Fitting a nanobody to a viral tail protein

How does a binder grip a surface where oily patches lie beside charges of both signs? This site, on a tail protein from a viral metagenome, is made mostly of strands, with short stretches of loop. A binder has to cover nonpolar atoms without leaving polar groups stranded away from water.

The target sequence: MATYQIGETVICSITVKDSDGALQNAATSMNVAISRYFPAASIIVAGTTAMTGGGSAGAYSYDFASAGNIAGKYRITYTAVDGTRTTIQDDEFELD

The starting nanobody: QVQLAESGGGLVQPGGSLRLSCSASGGDYRILVMGWYRQAPGKQRELVASISDFRSGSTNYADSVKGRFTISRDNVEKRVYLEMNNLKPEDTAVYYCNALDLLGEYWGQGTQVTVSS

Predicted complex (target, then binder):
């Protein structure tokens, strides 16, 4: 789990691939959520937040400015929608 | 919209035990975290315990309850439980169930726990 100091930009990135492992864009949407789950649960970036990307096939990013947040454990949730298919992937980081 | 219902509060003597239960219903999004907060009169609401669906059910506890309280969940029925053992007068508070999905957080109505001789 990566650790950042409060005030740093946390770069959230993900690569979308098809079933053969080749890069592809999310056909409908590519969204990110950031939540704190410790010490107190809170949604920090709502899960309807679109990521930047798709111009380079399959590569998406979101820059999270961490200033104003408290120290704790944070979860990144990526949601890719491709027609009727939804893929969810999680990552985590800590703020000190 | 997620709706939460707590149960299991009550009056208990010091050293006693209680089990709180919370059920979640509704909502269009996956619940990411469920947990318990408490608020004593004149104090700020504080986290007691939480459990997530991340990494096989990661748990977190306030230092004041570690070793005495255990959070668990039933993913099939969308329930969380708080087993409270060796209760102390300072555990007296209203206990609130809390849930977090991708869009927001939700709270139950609260259940009173009173630890008194």
């Amino acid at each position: 789990m990566a650790t950042y100091q409060i005030g740093e930009t946390v770069i959230c990135s993900i690569t979308v691939k098809d079933s053969d492992g080749a890069l592809q864009n999310a056909a409908t949407s590519m969204n990110v959520a950031i939540s704190r789950y410790f010490p107190a649960a809170s949604i920090i970036v709502a899960g309807t937040t679109a990521m930047t990307g798709g111009g380079s096939a399959g590569a998406y990013s979101y820059d999270f400015a961490s200033a104003g947040n408290i120290a704790g454990k944070y979860r990144i949730t990526y949601t890719a929608v491709d027609g009727t298919r939804t893929t969810i992937q999680d990552d985590e980081f800590e703020l000190d | 919209q997620v709706q939460l219902a707590e149960s299991g509060g009550g009056l208990v003597q010091p050293g006693g035990s209680l089990r709180l239960s919370c059920s979640a219903s509704g909502g269009d999004y996956r619940i990411l975290v469920m947990g318990w907060y408490r608020q004593a009169p004149g104090k700020q609401r504080e986290l007691v315990a939480s459990i997530s669906d991340f990494r096989s059910g990661s748990t977190n506890y306030a230092d004041s309850v570690k070793g005495r309280f255990t959070i668990s969940r039933d993913n099939v029925e969308k329930r969380v439980y708080l087993e409270m053992n060796n209760l102390k007068p300072e555990d007296t508070a209203v206990y609130y169930c809390n849930a977090l999905d991708l869009l927001g957080e939700y709270w139950g109505q609260g259940t009173q726990v009173t630890v008194s001789s």

Numbering runs sequentially along each chain, not by an antibody scheme, and the CDRs are the nanobody's variable loops. Every structure and outcome here comes from computation, and none from experiment. Each candidate is compared with the parent sequence, the best design up to that point. We begin with a nanobody that the model cannot place reliably on the target.

Q: Is F54Y, in CDR2, predicted to strengthen or weaken binding?

A: Neither; predicted binding stays about the same. The candidate does settle, with its Tyr54 against the target's Arg75 and Asp90, but the added hydroxyl brings no clear advantage. The parent sequence keeps Phe54.

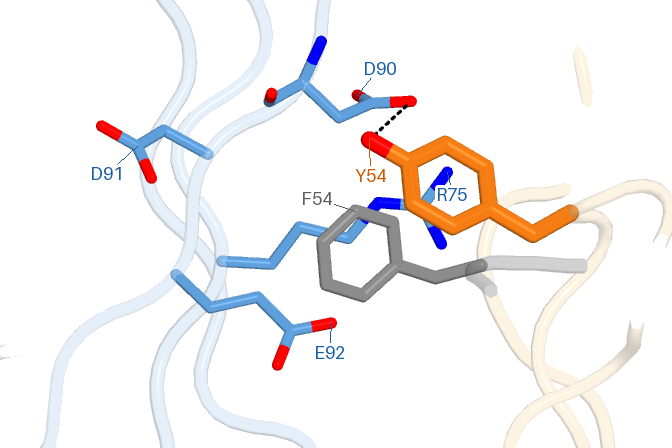
F54Y near the target's Arg75, Asp90 and Glu92, with the old side chain gray, the new one orange and target residues blue. Throughout, dashed lines are the polar contacts of just the one model drawn; the text goes by what most predictions agree on, which may be fewer bonds.

Q: Does L102K, in CDR3, hurt or help predicted binding?

A: It hurts. Neither version docks convincingly, so no contact explains why a long cation does worse than leucine. Leu102 stays.

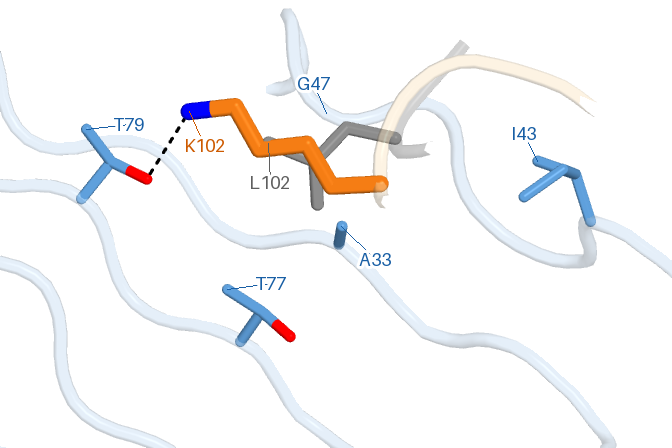
L102K near the target's Ile43, Gly47 and Thr77.

Q: Which way does predicted affinity move with L100V, in CDR3?

A: Upward. The previously unplaced binder now rests Val100 on the target's Ala41, Ser42 and Ile43. A short, branched hydrocarbon plausibly suits this patch of modest side chains. This candidate becomes the parent sequence.

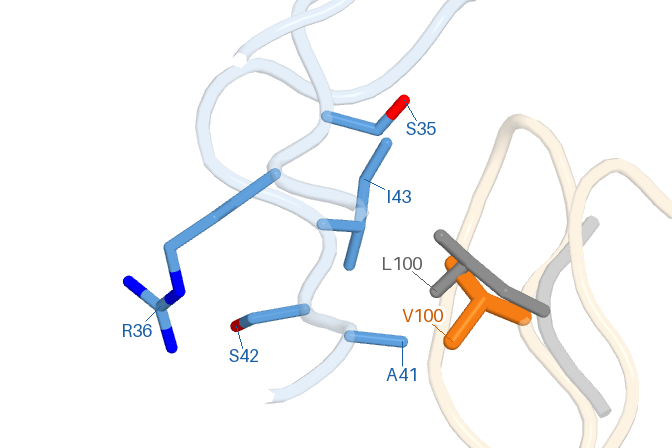
L100V beside the target's Ala41, Ser42 and Ile43.

Q: Is E105Y, in CDR3, expected to strengthen or weaken binding?

A: It is predicted to weaken it greatly. The binder's Glu105 packs on the target's Ser42 and hydrogen-bonds to both that serine and the backbone of Ile43. With tyrosine, no dependable binding arrangement remains, which suggests that the carboxylate anchors the loop. We keep glutamate.

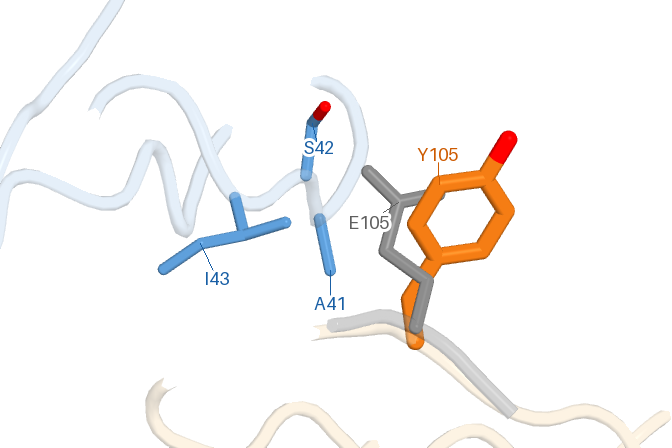
E105Y beside the target's Ser42 and Ile43.

Q: Does D101E, in CDR3, hurt or help in the model?

A: It hurts. The binder's Asp101 only grazes the target's Ile43, yet lengthening it leaves the docking uncertain. So faint a contact cannot explain that; perhaps aspartate helps shape the loop. It stays.

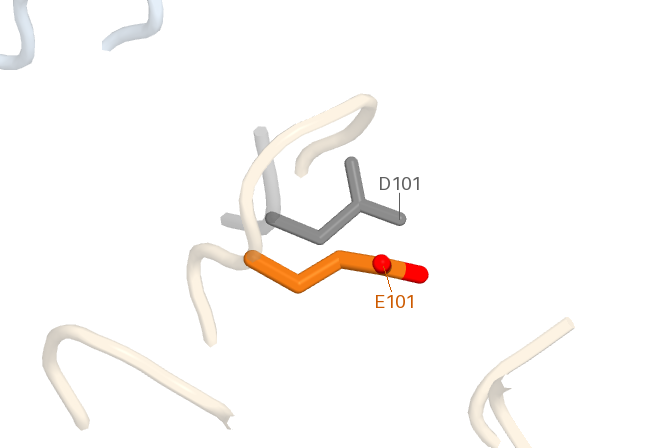
D101E, with no target residue near enough to be drawn.

Q: Where does computed affinity go with V33D, in CDR1?

A: Upward. The binder's Val33 packs on the target's Ala41; Asp33 keeps that contact, adds the target's Tyr37 and forms a salt bridge with its Arg75. The binder's Ser52 and Phe54 also reach that tyrosine, and Ser52 hydrogen-bonds to the arginine, while the binder's Leu32 and its own Tyr37 give up contacts. Charge pairing probably contributes, though much rearranges with it. Asp33 joins the parent sequence.

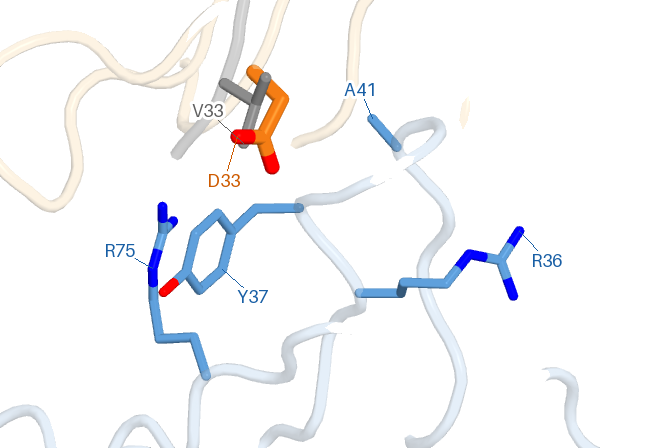
V33D among the target's Tyr37, Ala41 and Arg75.

Q: Is E105W, in CDR3, predicted to strengthen or weaken binding?

A: Predicted to weaken it. Tryptophan packs on the target's Ser42 and Ile43, as glutamate does, but loses the hydrogen bonds. With both aromatics faring poorly, this position appears to need good hydrogen-bond acceptors more than bulk. Glu105 remains.

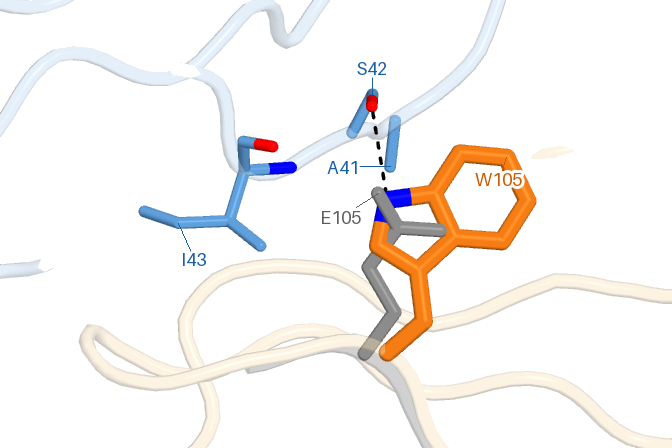
E105W beside the target's Ala41, Ser42 and Ile43.

Q: Does R55K, in CDR2, hurt or help modelled binding?

A: It helps. Lysine preserves arginine's salt bridge with the target's Glu92 and also lies against the target's Tyr37. Its slimmer chain may let it meet the ring while still delivering the charge. We carry Lys55 forward.

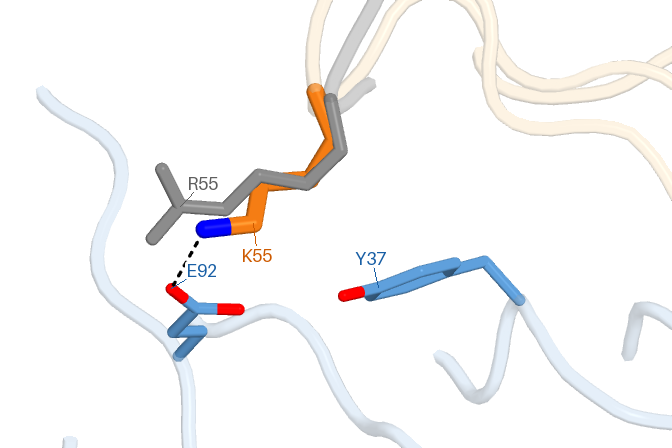
R55K with the target's Tyr37 and Glu92.

Q: In which direction does L102Y, in CDR3, move predicted affinity?

A: Sharply downward. The binder's Leu102 makes a backbone-to-backbone hydrogen bond with the target's Gly47 and packs on Thr77. Tyrosine keeps the bond but loses the packing, so leucine's shape seems to matter. The parent sequence is unchanged.

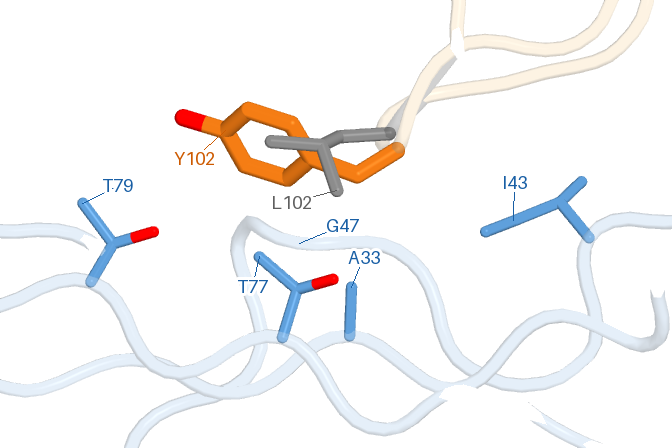
L102Y near the target's Gly47 and Thr77.

Q: Is D33W, in CDR1, expected to strengthen or weaken binding?

A: It is expected to weaken it considerably. Tryptophan lies against the target's Tyr37 and Arg75 but forfeits aspartate's salt bridge and its contact with Ala41. The binder's Ser52 and Phe54 come off that tyrosine, and new contacts elsewhere do not compensate. The large ring probably crowds a spot suited to a small residue. Asp33 stays.

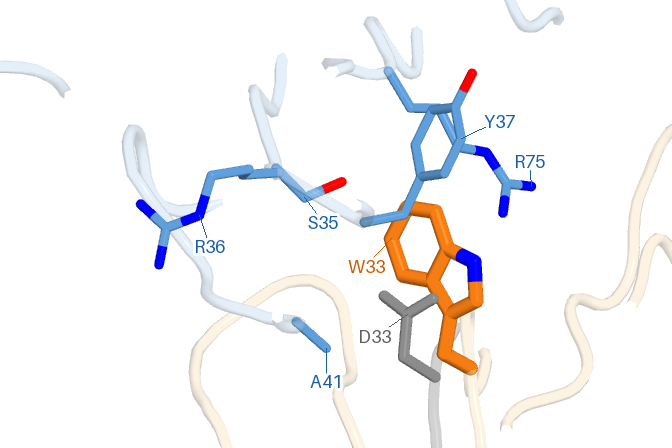
D33W among the target's Tyr37, Ala41 and Arg75.

Q: Does D53E, in CDR2, hurt or help predicted binding?

A: It hurts. The binder's Asp53 forms a salt bridge with the target's Arg75, whereas glutamate finds no lasting partner. The charge is identical, so the extra methylene presumably misplaces it. We keep aspartate.

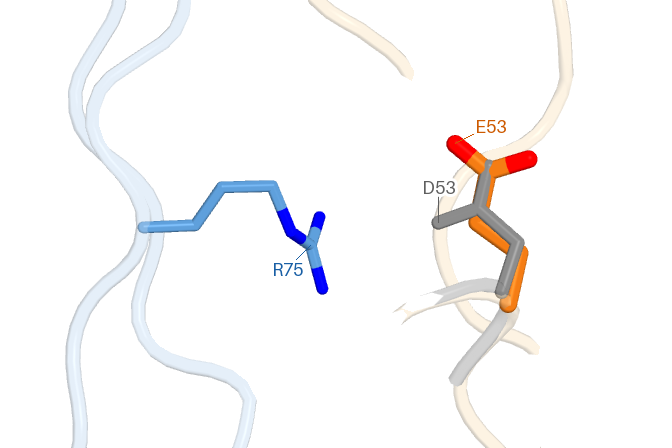
D53E beside the target's Arg75.

Q: Which way does predicted affinity move with S58V in CDR2 and L103V in CDR3 together?

A: Upward. The binder's Ser58 only brushes the target's Tyr37, while Val58 packs on it. Val103, like leucine before it, skims the target's Ile43 and Ala46 through Thr48. Meanwhile the binder's Asp33 loses its salt bridge, and Ser52 leaves the tyrosine. Nonpolar cover for that ring is a plausible benefit, but neither substitution is tested alone. Both enter the parent sequence.

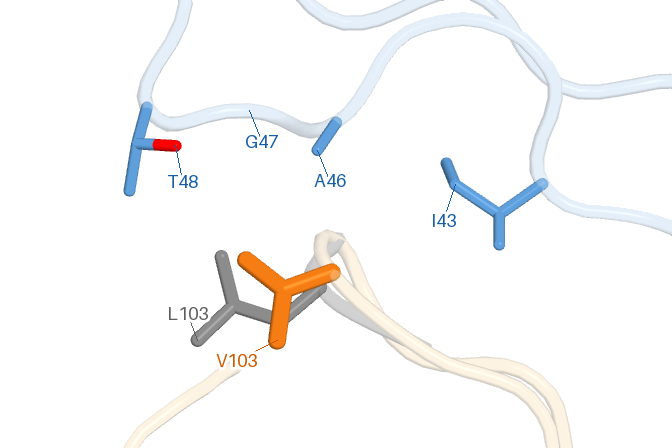
L103V near the target's Ile43, Ala46, Gly47 and Thr48.

Q: Is L102D, in CDR3, predicted to strengthen or weaken binding?

A: Predicted to weaken it. Again the backbone bond to the target's Gly47 survives and the packing on Thr77 goes. Lysine, tyrosine and aspartate all trail leucine, suggesting a preference for a medium-sized aliphatic side chain. Leu102 remains.

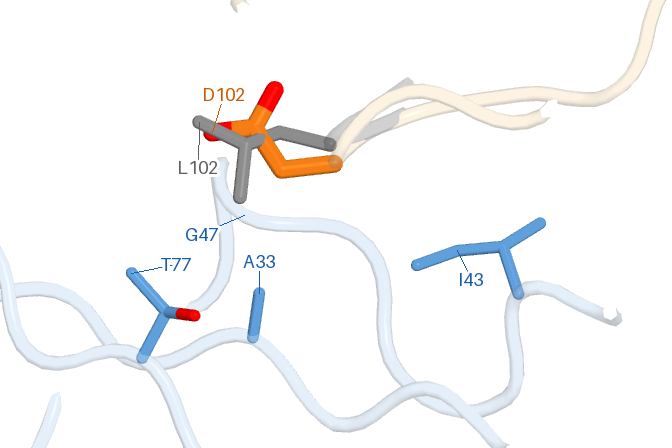
L102D near the target's Gly47 and Thr77.

Q: Do S50H and D53L, both in CDR2, hurt or help in the model?

A: They hurt badly. His50 packs on the target's Tyr37, where serine only grazes Pro39, but Leu53 cannot pair with the target's Arg75. The binder shifts: its Asp33 picks up that arginine, while its Arg30 loses a salt bridge to the target's Asp90. Removing the acid is a likely cost, though the histidine may share the blame. Neither is kept.

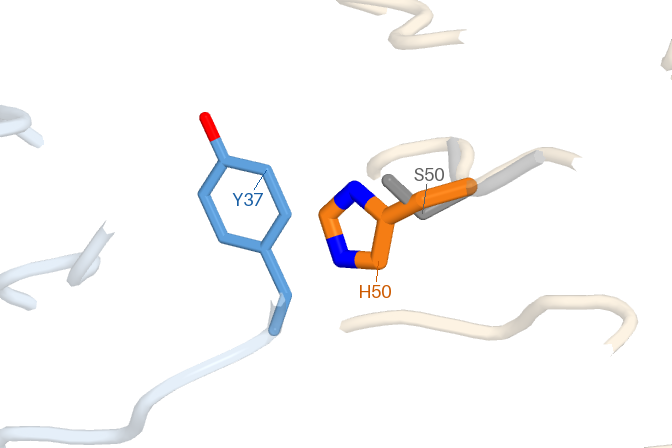
S50H beside the target's Tyr37, with the old binder laid onto the new pose.

Q: Where does computed affinity go with L32Y, in CDR1?

A: Nowhere; it stays about level. The binder's Leu32 is only lightly in touch with the target's Ser35 and Arg75, while tyrosine packs on the arginine. Neighbors gain contacts with the target's Tyr37 and Pro39, but the binder's Arg30 loses its bridge to Asp90. Gains and losses may cancel, and leucine stays.

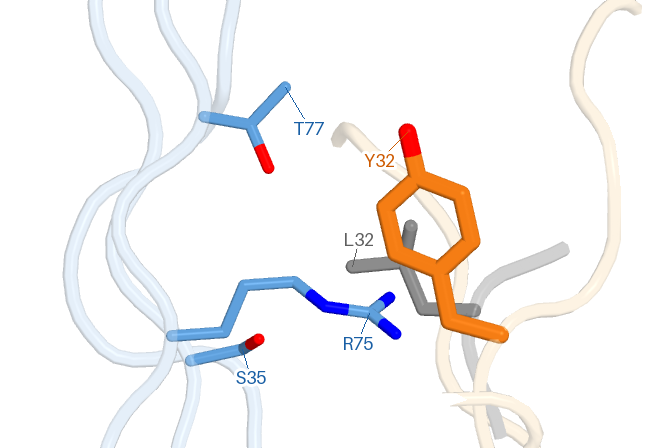
L32Y near the target's Ser35, Arg75 and Thr77.

Q: Are R30V in CDR1 and D53E in CDR2 expected to strengthen or weaken binding?

A: They are expected to weaken it. The binder's Arg30 pairs with the target's Asp90 but sits near the like charge of Arg75. Valine removes both attraction and repulsion, and Glu53 again finds no stable contact. Since D53E is unfavorable alone, we cannot judge the valine separately. The parent sequence stands.

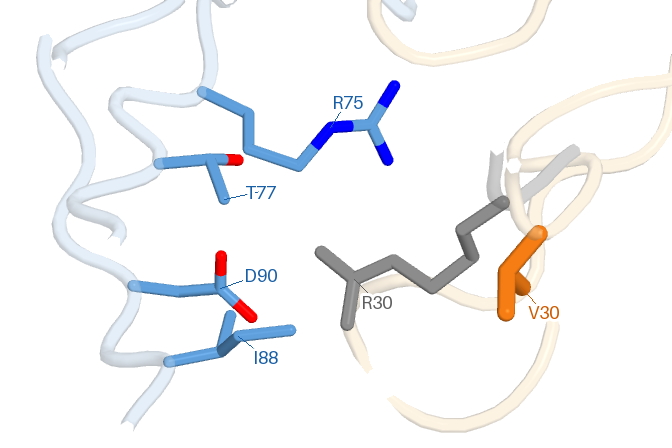
R30V near the target's Arg75, Ile88 and Asp90.

Q: Do D53M in CDR2 and V100L in CDR3 hurt or help predicted binding?

A: They hurt a great deal. Met53 loses the bridge to the target's Arg75, while Leu100 touches the same residues as valine. The binder shifts, and again its Asp33 takes up the arginine as its Arg30 lets go of the target's Asp90. Both candidates with a nonpolar residue at 53 move this way, hinting that aspartate holds the binder in register. Neither substitution is adopted.

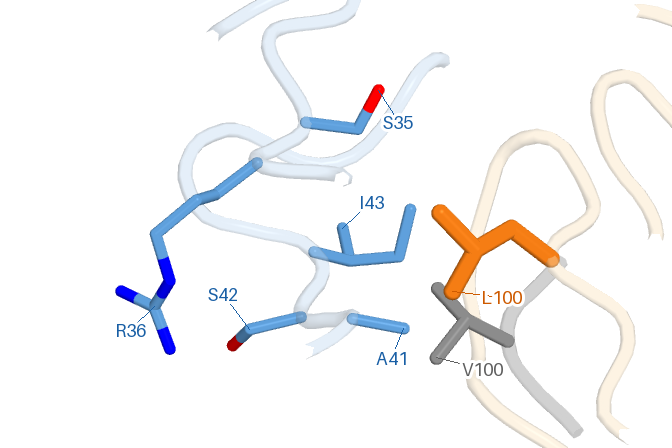
V100L beside the target's Ala41, Ser42 and Ile43.

Q: Which way does predicted affinity move with V100L alone, in CDR3?

A: Downward, though less than when paired with D53M. Leucine still packs on the target's Ala41, Ser42 and Ile43. The binder's Asp33 regains its salt bridge and Val103 meets the target's Gly47, but Glu105 stops packing on Ser42. The longer side chain may nudge the loop out of its seat. Val100 stays.

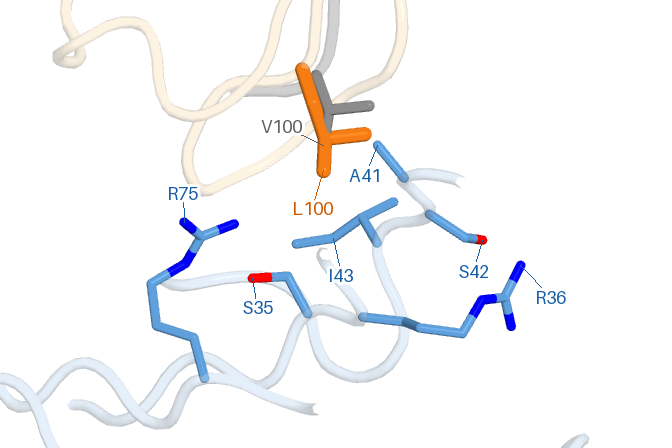
V100L with the target's Ala41, Ser42, Ile43 and Arg75.

Q: Is V100M, in CDR3, predicted to strengthen or weaken binding?

A: Predicted to weaken it. Methionine keeps valine's contacts and reaches the target's Ser35, and the binder's Asp33 again pairs with the target's Arg75. These gains do not explain the decline; as with leucine, the side chain may simply be too long. We keep valine.

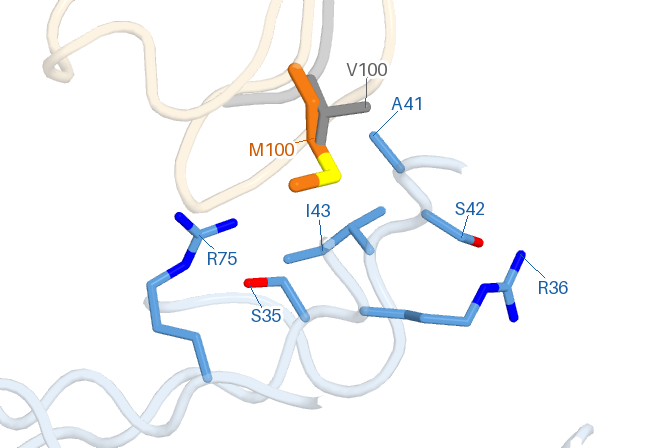
V100M with the target's Ser35, Ala41, Ser42 and Ile43.

The best design overall carries V33D, R55K, S58V, L100V and L103V. It is predicted to bind far better than the starting nanobody, although confidence in its interface is only moderate.

Its sequence: QVQLAESGGGLVQPGGSLRLSCSASGGDYRILDMGWYRQAPGKQRELVASISDFKSGVTNYADSVKGRFTISRDNVEKRVYLEMNNLKPEDTAVYYCNAVDLVGEYWGQGTQVTVSS

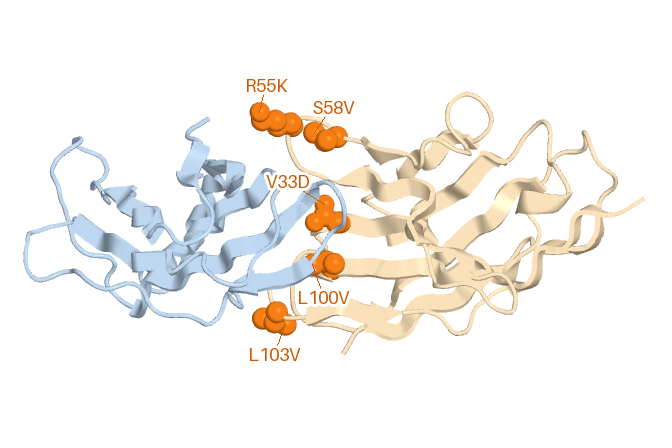
The whole final complex, with the target pale blue, the binder pale orange and side chains that differ from the start as orange spheres.

What, then, does this target want? Along its stretch from Ala41 to Gly47 and at nearby Thr77, the predictions favor a closely fitted CDR3: compact Val100, aliphatic Leu102, and Glu105 hydrogen-bonding to the target's Ser42 and Ile43 backbone. Aspartate is preferred to glutamate at binder position 101.

At the charged patch, they favor the binder's Asp53 for the target's Arg75 and Lys55 for its Glu92, with Arg30 pairing with its Asp90. Binder position 33 does best with aspartate, which ends up packed on the target's Ala41 without a salt bridge. The binder's Phe54 and Val58 cover the target's Tyr37, while framework residues Leu47 and Asn60, never varied here, meet the target from Phe38 to Ala40.

The predictions argue against large aromatics at binder positions 33, 102 and 105, charges at 102, longer side chains at 100, and lengthening or removing the acid at 53. Here, a side chain of the right length tends to count for more than one that touches more of the target.